A phenylalanine on one helix of the ribonuclease P protein component from Phycisphaerae stood out in the target site, part of a hydrophobic patch bordered by arginines and lysines. The binder was a 63-residue helical miniprotein. All structures and binding effects here were computed, and none was measured.

Target sequence: MVSPCRGLLSSTSVPEAPLHFRQRHRLSHAREFAAAFNAKVRKSRGPLLVFTLPNDLGHSRLGLSVGTRVGNAVARNRVKRLIREAFRLEQHALVIDGRGYDIVATVRPAARGDGSARPRQPLMPLASLRRVLVDLVREADTEWRRRERRDAAAGSEAQP

Starting binder: DEEDIKIFIKIAESALENGDGEDFADFLQDFLDDDDDEDFGENPEFRAFLKKLLKKVLKKLKQ

Folding the sequences together gives this model.
């Protein structure tokens, strides 16, 4: 049993759903990106930075915000493909106890001024990126649960 | 989209007040660069607004 999802709060069943990155997994409106930023729950590790916002969809969604400071179009596309692939492979692990997240992933430059730190190669190995992405979303979920408890104690009807 | 504009303005103001202005400027810059290529219908007026907003945020950060 190598599944990390043996939590007392979630099912032990393993879903057999296909691993696709489809339109429904994609943030497609500017306000969705802005909402994730504005929620102020961001987590980072190395060059990867994610902004999270819980949703009510039962699955997570990904928005990519990878700018020219990462490099040229080839470098940007390579990084975006890598993050999409990590998301696709981990899409079930990115749903925490049935809660899906809108995730905006960005890439910080590894080193300013070096230029060579811009990806002439992938952001990090795919296996590492998969682990980092899941870990960051789990850390964000912990923080969101704390906010939720705090808001419920102060008055649950006041939530946005 | 007028609601998107209002939301972005509120977020920019909050970011500047909270010390998140540099992070928001980076976010907005990346959004402007990436958004053009793949995921959104292009709206030249909205992109022009976002570029002006980015300039304002960057200017405010240098104060």
């Amino acid at each position: 049993m190598v599944s990390p999802c043996r939590g007392l709060l979630s099912s032990t069943s393993v879903p057999e759903a296909p691993l696709h990155f489809r339109q429904r997994h994609r943030l497609s409106h500017a306000r969705e990106f802005a909402a994730a930023f504005n929620a102020k729950v961001r987590k980072s590790r190395g060059p990867l930075l994610v902004f999270t916002l819980p949703n009510d969809l039962g699955h997570s969604r990904l928005g990519l915000s990878v700018g020219t400071r990462v490099g040229n179009a080839v470098a940007r596309n390579r990084v975006k493909r890598l993050i999409r692939e990590a998301f696709r492979l981990e899409q079930h692990a990115l749903v925490i106890d049935g809660r899906g997240y809108d995730i905006v992933a960005t890439v910080r430059p590894a080193a300013r001024g070096d230029g060579s730190a811009r990806p002439r190669q992938p952001l990090m190995p795919l296996a590492s990126l998969r682990r980092v992405l899941v870990d960051l979303v789990r850390e964000a979920d912990t923080e969101w649960r704390r906010r939720e408890r705090r808001d419920a104690a102060a008055g649950s009807e006041a939530q946005p | 989209d007028e609601e998107d504009i209002k939301i972005f303005i509120k977020i920019a103001e909050s970011a500047l007040e909270n010390g998140d202005g540099e992070d928001f400027a980076d976010f907005l810059q990346d959004f402007l660069d990436d958004d053009d290529d793949e995921d959104f219908g292009e709206n030249p007026e909205f992109r022009a607004f976002l570029k002006k907003l980015l300039k304002k945020v960057l200017k405010k950060l240098k104060q």

That phenylalanine, target Phe37, met binder Ile11, Asp23, Phe24 and Phe27 in the starting model. Acidic binder residues paired with the surrounding positive charges.

The first mutant, D4E/F27H, was predicted to bind far more weakly than the start. Binder Asp4, on helix 1, had formed a salt bridge with target Arg31, while Phe27, on helix 2, had nestled among target Phe33, Phe37, Phe51 and Val104. The mutant could not be placed reliably. A polar histidine probably suited that hydrophobic patch poorly, although the two substitutions were not separated.

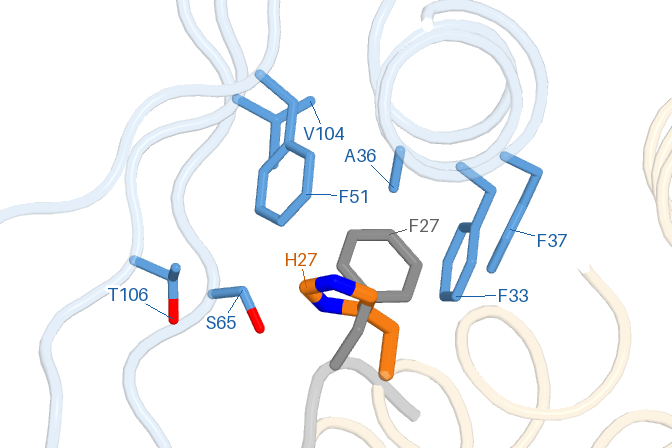
F27H near target Phe33, Phe37, Phe51 and Val104, with the old side chain gray, the new one orange and target residues blue. Only one of the repeated predictions is pictured each time, with dashes for its possible hydrogen bonds; the text goes by what most predictions agree on, which may be fewer bonds.

D23Y weakened predicted binding. Binder Asp23, on helix 2, had rested against target Phe37 and paired with Arg42. Tyrosine added bulk and removed the charge needed for that salt bridge, a plausible cause, though no dependable complex emerged to confirm it.

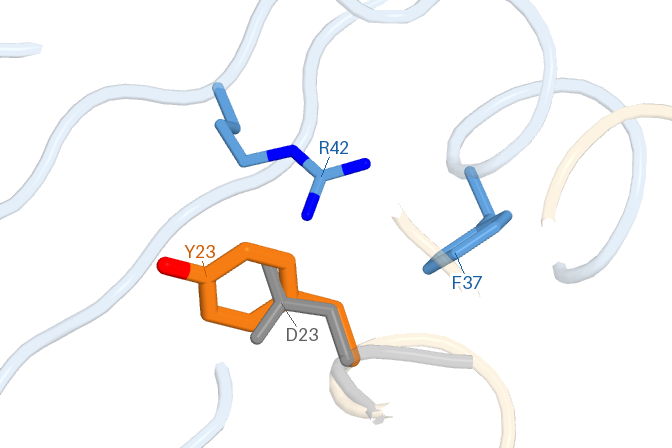
D23Y laid onto the earlier design's pose, beside target Phe37 and Arg42.

Introduced into helix 1, F8L gave a lower computed affinity. The ring of binder Phe8 had covered target Ala30 and Ala34, and the mutant's placement was uncertain. Alanines leave a shallow surface, which a broad ring may have covered better than a branched leucine.

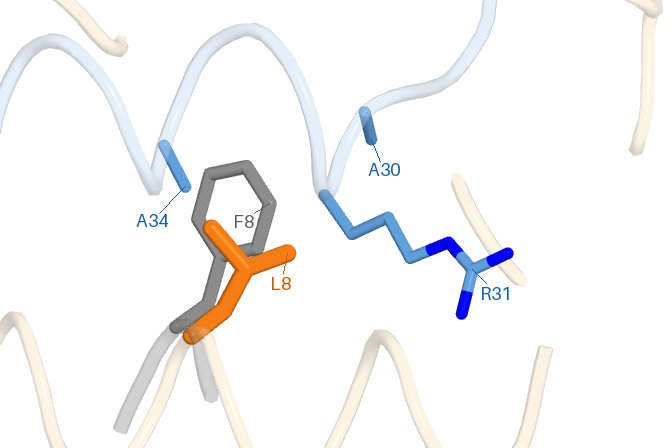
F8L with target Ala30, Arg31 and Ala34.

Adding D34L was expected to make binding weaker. Binder Asp34, in the loop after helix 2, had made a salt bridge to target Lys80. No clear binding mode remained, perhaps because leucine offered only hydrocarbon to a charged neighbor.

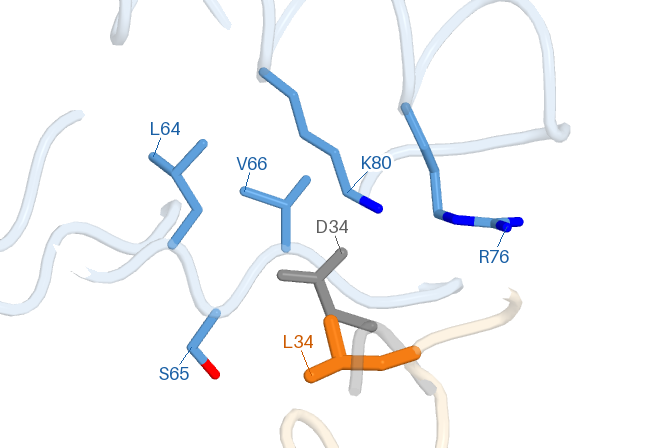
D34L with target Ser65, Val66, Arg76 and Lys80.

The prediction for A15F/F46Q was also weaker binding, with the arrangement of the chains unresolved. Binder Ala15, on helix 1, had no lasting target contact, whereas Phe46, on helix 3, had leaned on target Ala30. Either crowding by the new ring or loss of the old one could have been responsible.

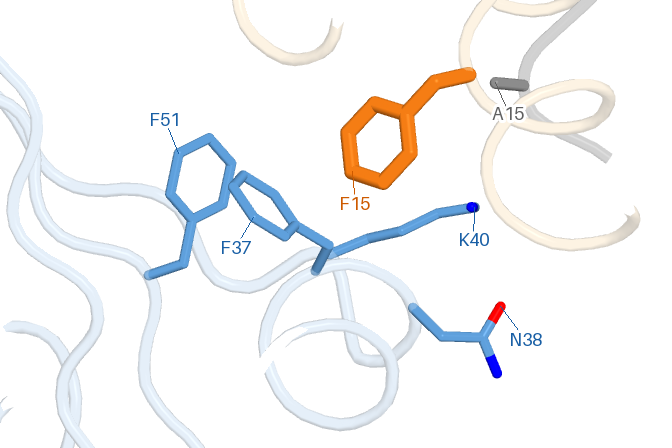
A15F near target Phe37, Asn38, Lys40 and Phe51.

With D37E, modelled affinity improved, and this mutant replaced the start as the current lead. Neither aspartate nor the longer glutamate held a steady target contact from this loop position. Elsewhere, binder Phe27 gained contact with target Ala34 and lost it with Phe51. These changes did not clearly explain the gain.

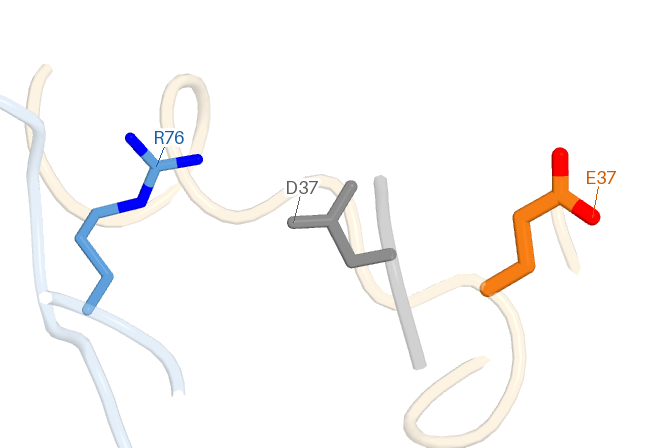
D37E with target Arg76.

Adding I11V to that lead was predicted to tighten binding, and it was carried forward. On helix 1, valine touched the same target residues as isoleucine had: Ala34, Phe37 and Asn38. A branched side chain one carbon smaller may have fitted more comfortably, but the contacts showed no distinction.

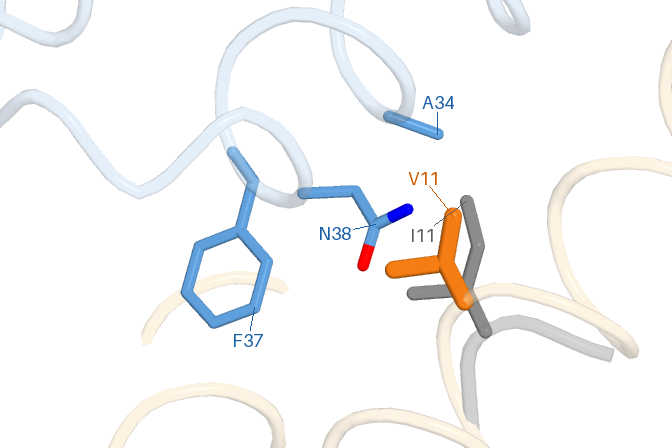
I11V beside target Ala34, Phe37 and Asn38.

D30S/E38I weakened computed binding relative to the current lead. Binder Asp30, on helix 2, had lain against target Ser65 and Gly67 and paired with Arg69; serine touched Ser65 and Val66 but lost the salt bridge. Binder Asp33 also lost its hydrogen bond to the backbone of target Thr68. In the loop, Ile38 reached target Ser28, His29 and Phe33, where glutamate had made no regular contact, yet the pair was a net loss.

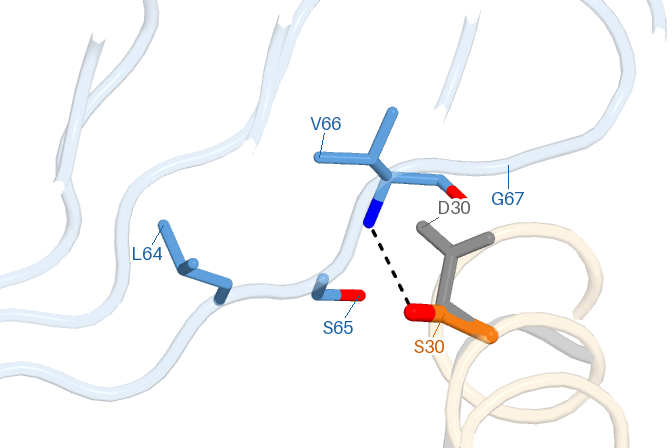
D30S near target Leu64, Ser65, Val66 and Gly67, with the old binder laid onto the new pose.

Introduced together, K6E/F27M compromised predicted affinity. Binder position 6, on helix 1, had no stable target partner before or after. Phe27 had touched target Phe33, Ala34, Phe37 and, in this comparison, Phe51, but methionine kept only Phe37. The salt bridge from binder Asp30 to target Arg69 also disappeared. New contacts, including one from binder Glu3 to target Arg31, apparently could not compensate.

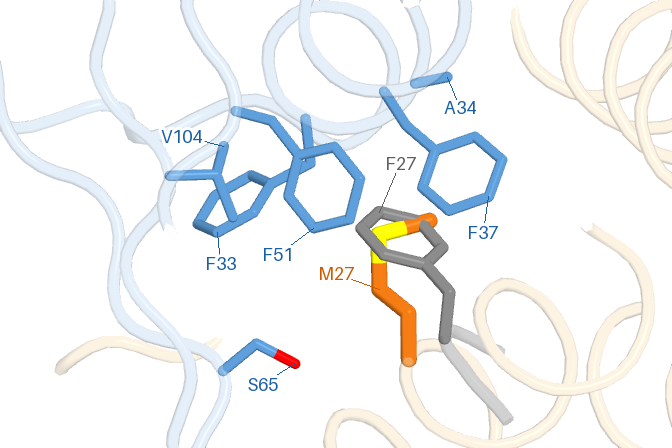
F27M among target Phe33, Ala34, Phe37 and Phe51.

Adding D33N/E37S was expected to loosen binding. Binder Asp33, at the end of helix 2, had contacted target Gly67 and hydrogen-bonded to both the backbone and side chain of Thr68. Asparagine merely rested against Thr68. Binder Glu37 had only grazed target Arg26, and serine found no steady partner. Both substitutions removed negative charge near a basic surface, so either could have contributed.

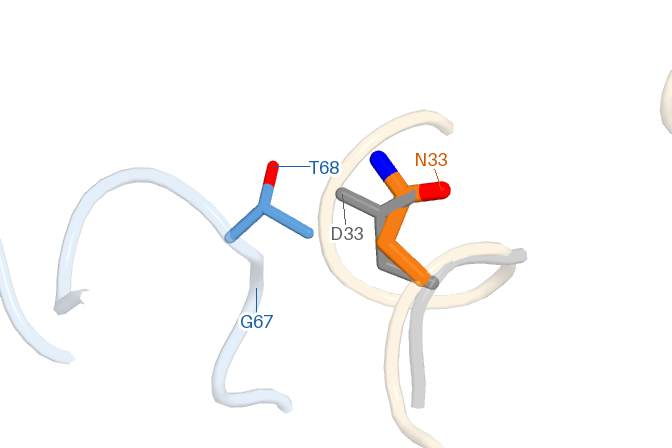
D33N beside target Gly67 and Thr68.

D30S alone greatly weakened predicted binding. Serine made only faint contact around target Ser65 and Arg69, the salt bridge was gone, and binder Asp33 again lost its bond to the backbone of target Thr68. Because D30S/E38I had done less harm to the same lead, Ile38 had probably cushioned the loss of Asp30.

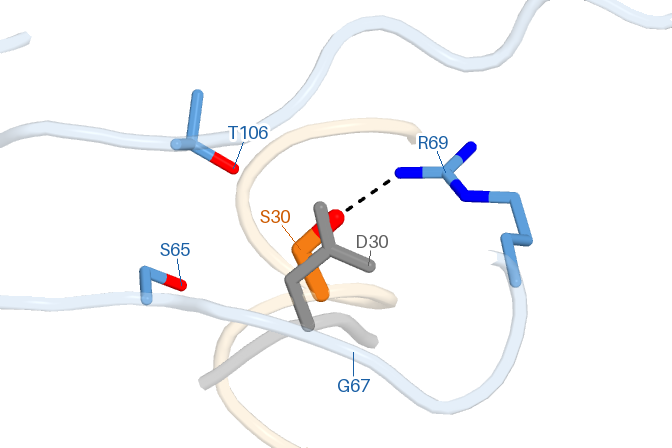
D30S with target Ser65, Gly67, Arg69 and Thr106.

F27L/F46W gave a severely reduced computed affinity and no trustworthy model of the complex. Leucine removed the binder ring that had met target Phe33 and Phe37, while tryptophan enlarged the one over target Ala30. Both stayed hydrophobic, suggesting that shape mattered at one or both positions.

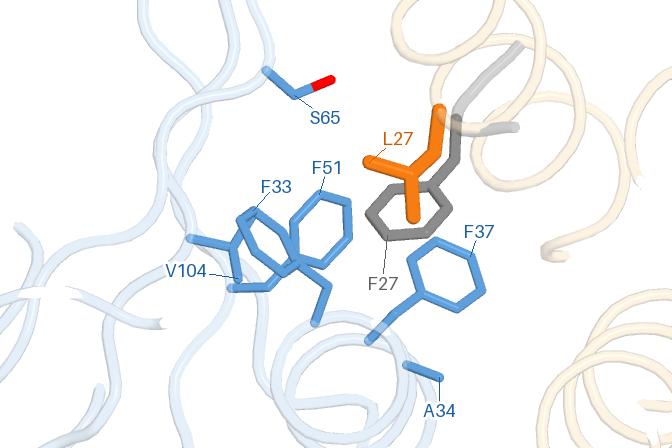
F27L among target Phe33, Ala34, Phe37 and Phe51.

Adding D33E/F40D was predicted to make binding tighter, and the mutant became the current lead. Binder Glu33 kept the contacts with target Gly67 and Thr68 and added a hydrogen bond from its own backbone to target Arg76. Neighboring binder Asp34 settled against target Ser65 and Val66. In the loop, Asp40 gave up the contacts that phenylalanine had made with target Ser28, His29, Ala30 and Phe33. Better seating of the loop or the extra negative charge may have outweighed that loss; neither substitution was tested alone.

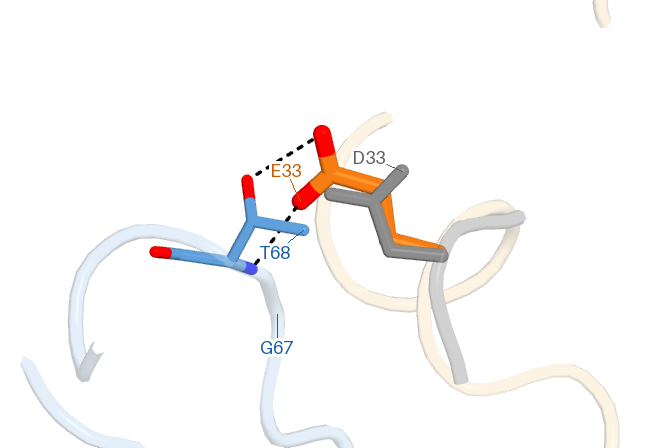
D33E beside target Gly67 and Thr68.

D4R/D20S sharply weakened modelled binding and left the binder's position in doubt. In the lead, binder Asp4 had paired with target Arg31, and Asp20, on helix 2, with target Lys40 and Arg42. The mutant removed both acids and put a positive charge where one had faced an arginine, probably trading attraction for repulsion.

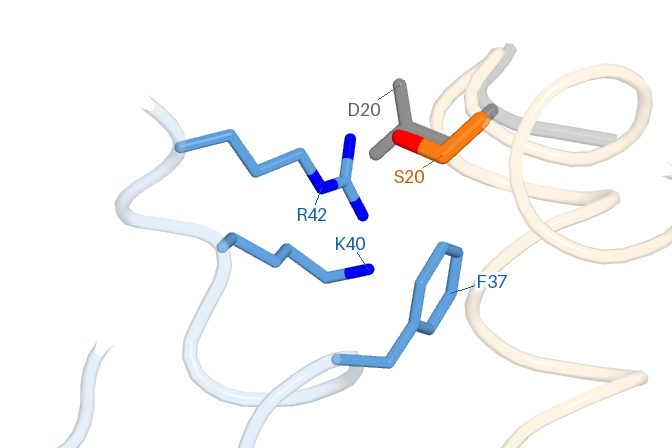
D20S laid onto the earlier design's pose, near target Phe37, Lys40 and Arg42.

With D30N/D34E, predicted affinity fell steeply. The binder shifted, and Asn30 exchanged aspartate's links to target Arg69 and Thr106 for hydrogen bonds to the backbone of Leu64 and Val66. Binder Glu34 kept the salt bridge to target Lys80 but lost the shorter acid's bond to the Val66 backbone. New salt bridges formed elsewhere, but hydrogen bonds to target Ser65 and the Thr68 backbone broke, suggesting that this stretch needed precise geometry as well as charge.

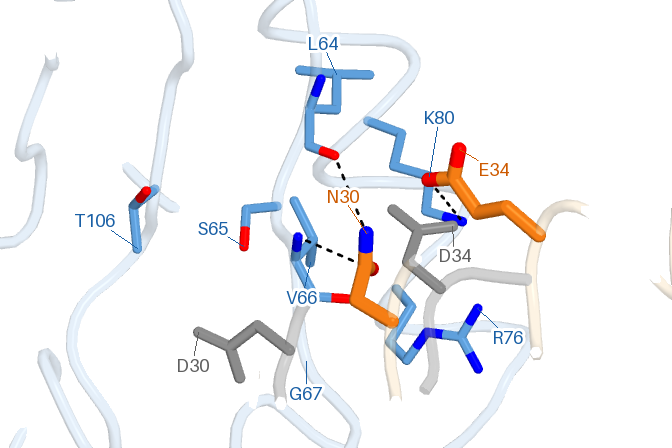
D30N/D34E with target Leu64, Ser65, Val66, Lys80 and Thr106.

Adding F8H was expected to make binding much weaker. No credible placement was found once histidine replaced the binder phenylalanine over target Ala30 and Ala34. Taken with F8L, this suggested that neither a smaller polar ring nor an aliphatic side chain could replace a broad nonpolar face.

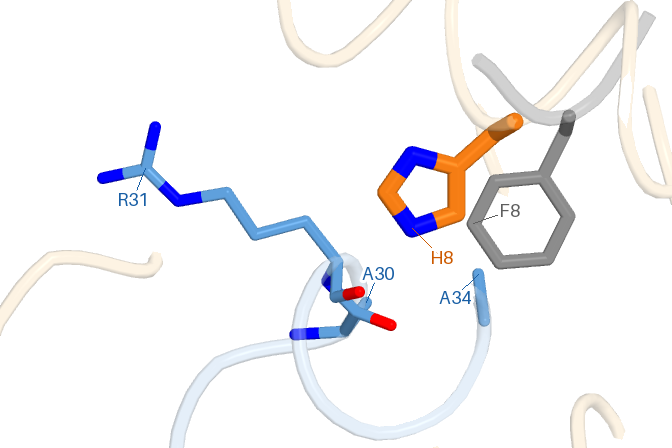
F8H with target Ala30, Arg31 and Ala34.

F24Y/D30H greatly weakened computed binding. On helix 2, Tyr24 preserved phenylalanine's contact with target Phe37. Binder His30 lost the links to target Arg69 and Thr106 and lay instead against Leu64, Ser65 and Lys80. The binder moved and shed hydrogen bonds to target Ser65 and Thr68. Given D30S, histidine was the likelier cause, although tyrosine's effect was not isolated.

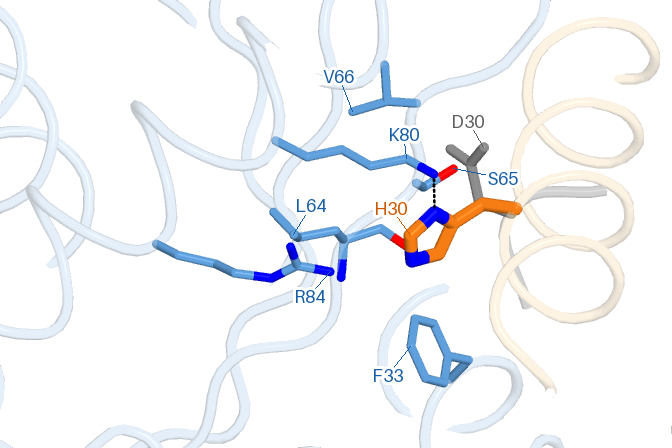
D30H near target Leu64, Ser65 and Lys80, with the old binder laid onto the new pose.

Introduced alone, F27M gave a far lower predicted affinity, without a well-defined complex. This isolated the importance of binder Phe27: a flexible methionine presumably could not reproduce the fit of a rigid ring against target Phe33, Ala34, Phe37 and Phe51.

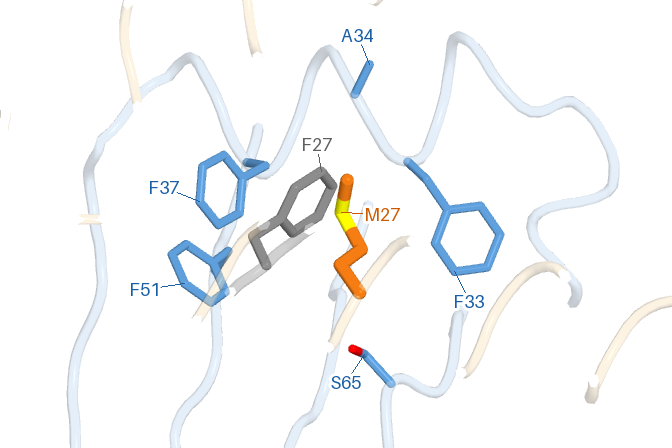
F27M with target Phe33, Ala34, Phe37, Phe51 and Ser65.

Adding F31L/E38I was predicted to tighten binding, and both substitutions were kept. On helix 2, Leu31 retained contact with target Phe33 and the hydrogen bond from its own backbone to target Ser65, but no longer reached Ala30. Binder Glu38 had only brushed target Ser28 and Ala30, whereas isoleucine sat against both and Phe33. It may have refilled the surface vacated by binder Phe40, though the gain belonged to the pair.

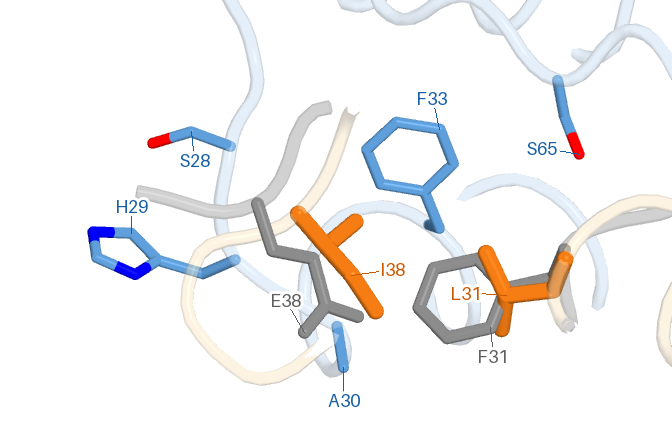
F31L/E38I with target Ser28, His29, Ala30, Phe33 and Ser65.

That mutant was the best design overall. It carried I11V/F31L/D33E/D37E/E38I/F40D and was predicted to bind far better than the start, with a confidently modelled interface.

Final binder: DEEDIKIFIKVAESALENGDGEDFADFLQDLLEDDDEIDDGENPEFRAFLKKLLKKVLKKLKQ

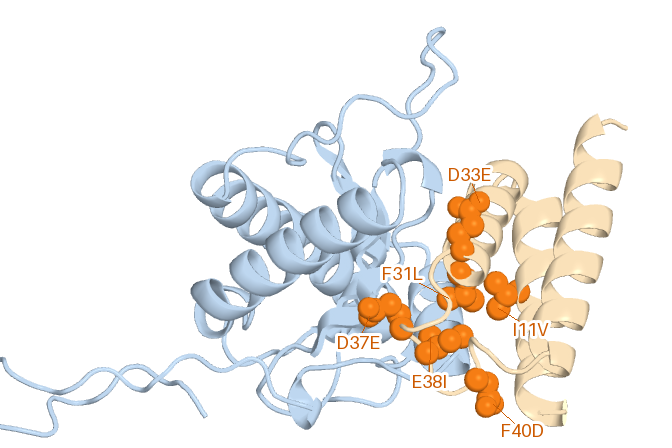
The whole final complex, with the target pale blue, the binder pale orange and side chains that differ from the start as orange spheres.

The predictions favored a hydrophobic center with specific shapes: binder Phe27 against target Phe33, Ala34 and Phe37, and binder Phe8 over target Ala30 and Ala34. Binder Phe24 and Phe46 flanked them but were never changed alone. Aliphatic side chains served at binder positions 11, 31 and 38, as valine, leucine and isoleucine respectively.

Around that center, the predictions favored acids. Binder Asp4 paired with target Arg31, binder Asp20 and Asp23 with target Arg42, and binder Asp30 with target Arg69 and Thr106. Binder Glu33 hydrogen-bonded to target Thr68, while binder Asp34 engaged target Arg76, Lys80 and the Val66 backbone. Binder Glu37, initially unpartnered, reached target Arg26, Lys80 and Arg84 in the final model. The predictions argued against replacing the binder's Phe8 or Phe27, against neutralizing or reversing its interface acids, especially Asp30, and against accepting new contacts at the cost of the hydrogen bonds along target Ser65 to Thr68.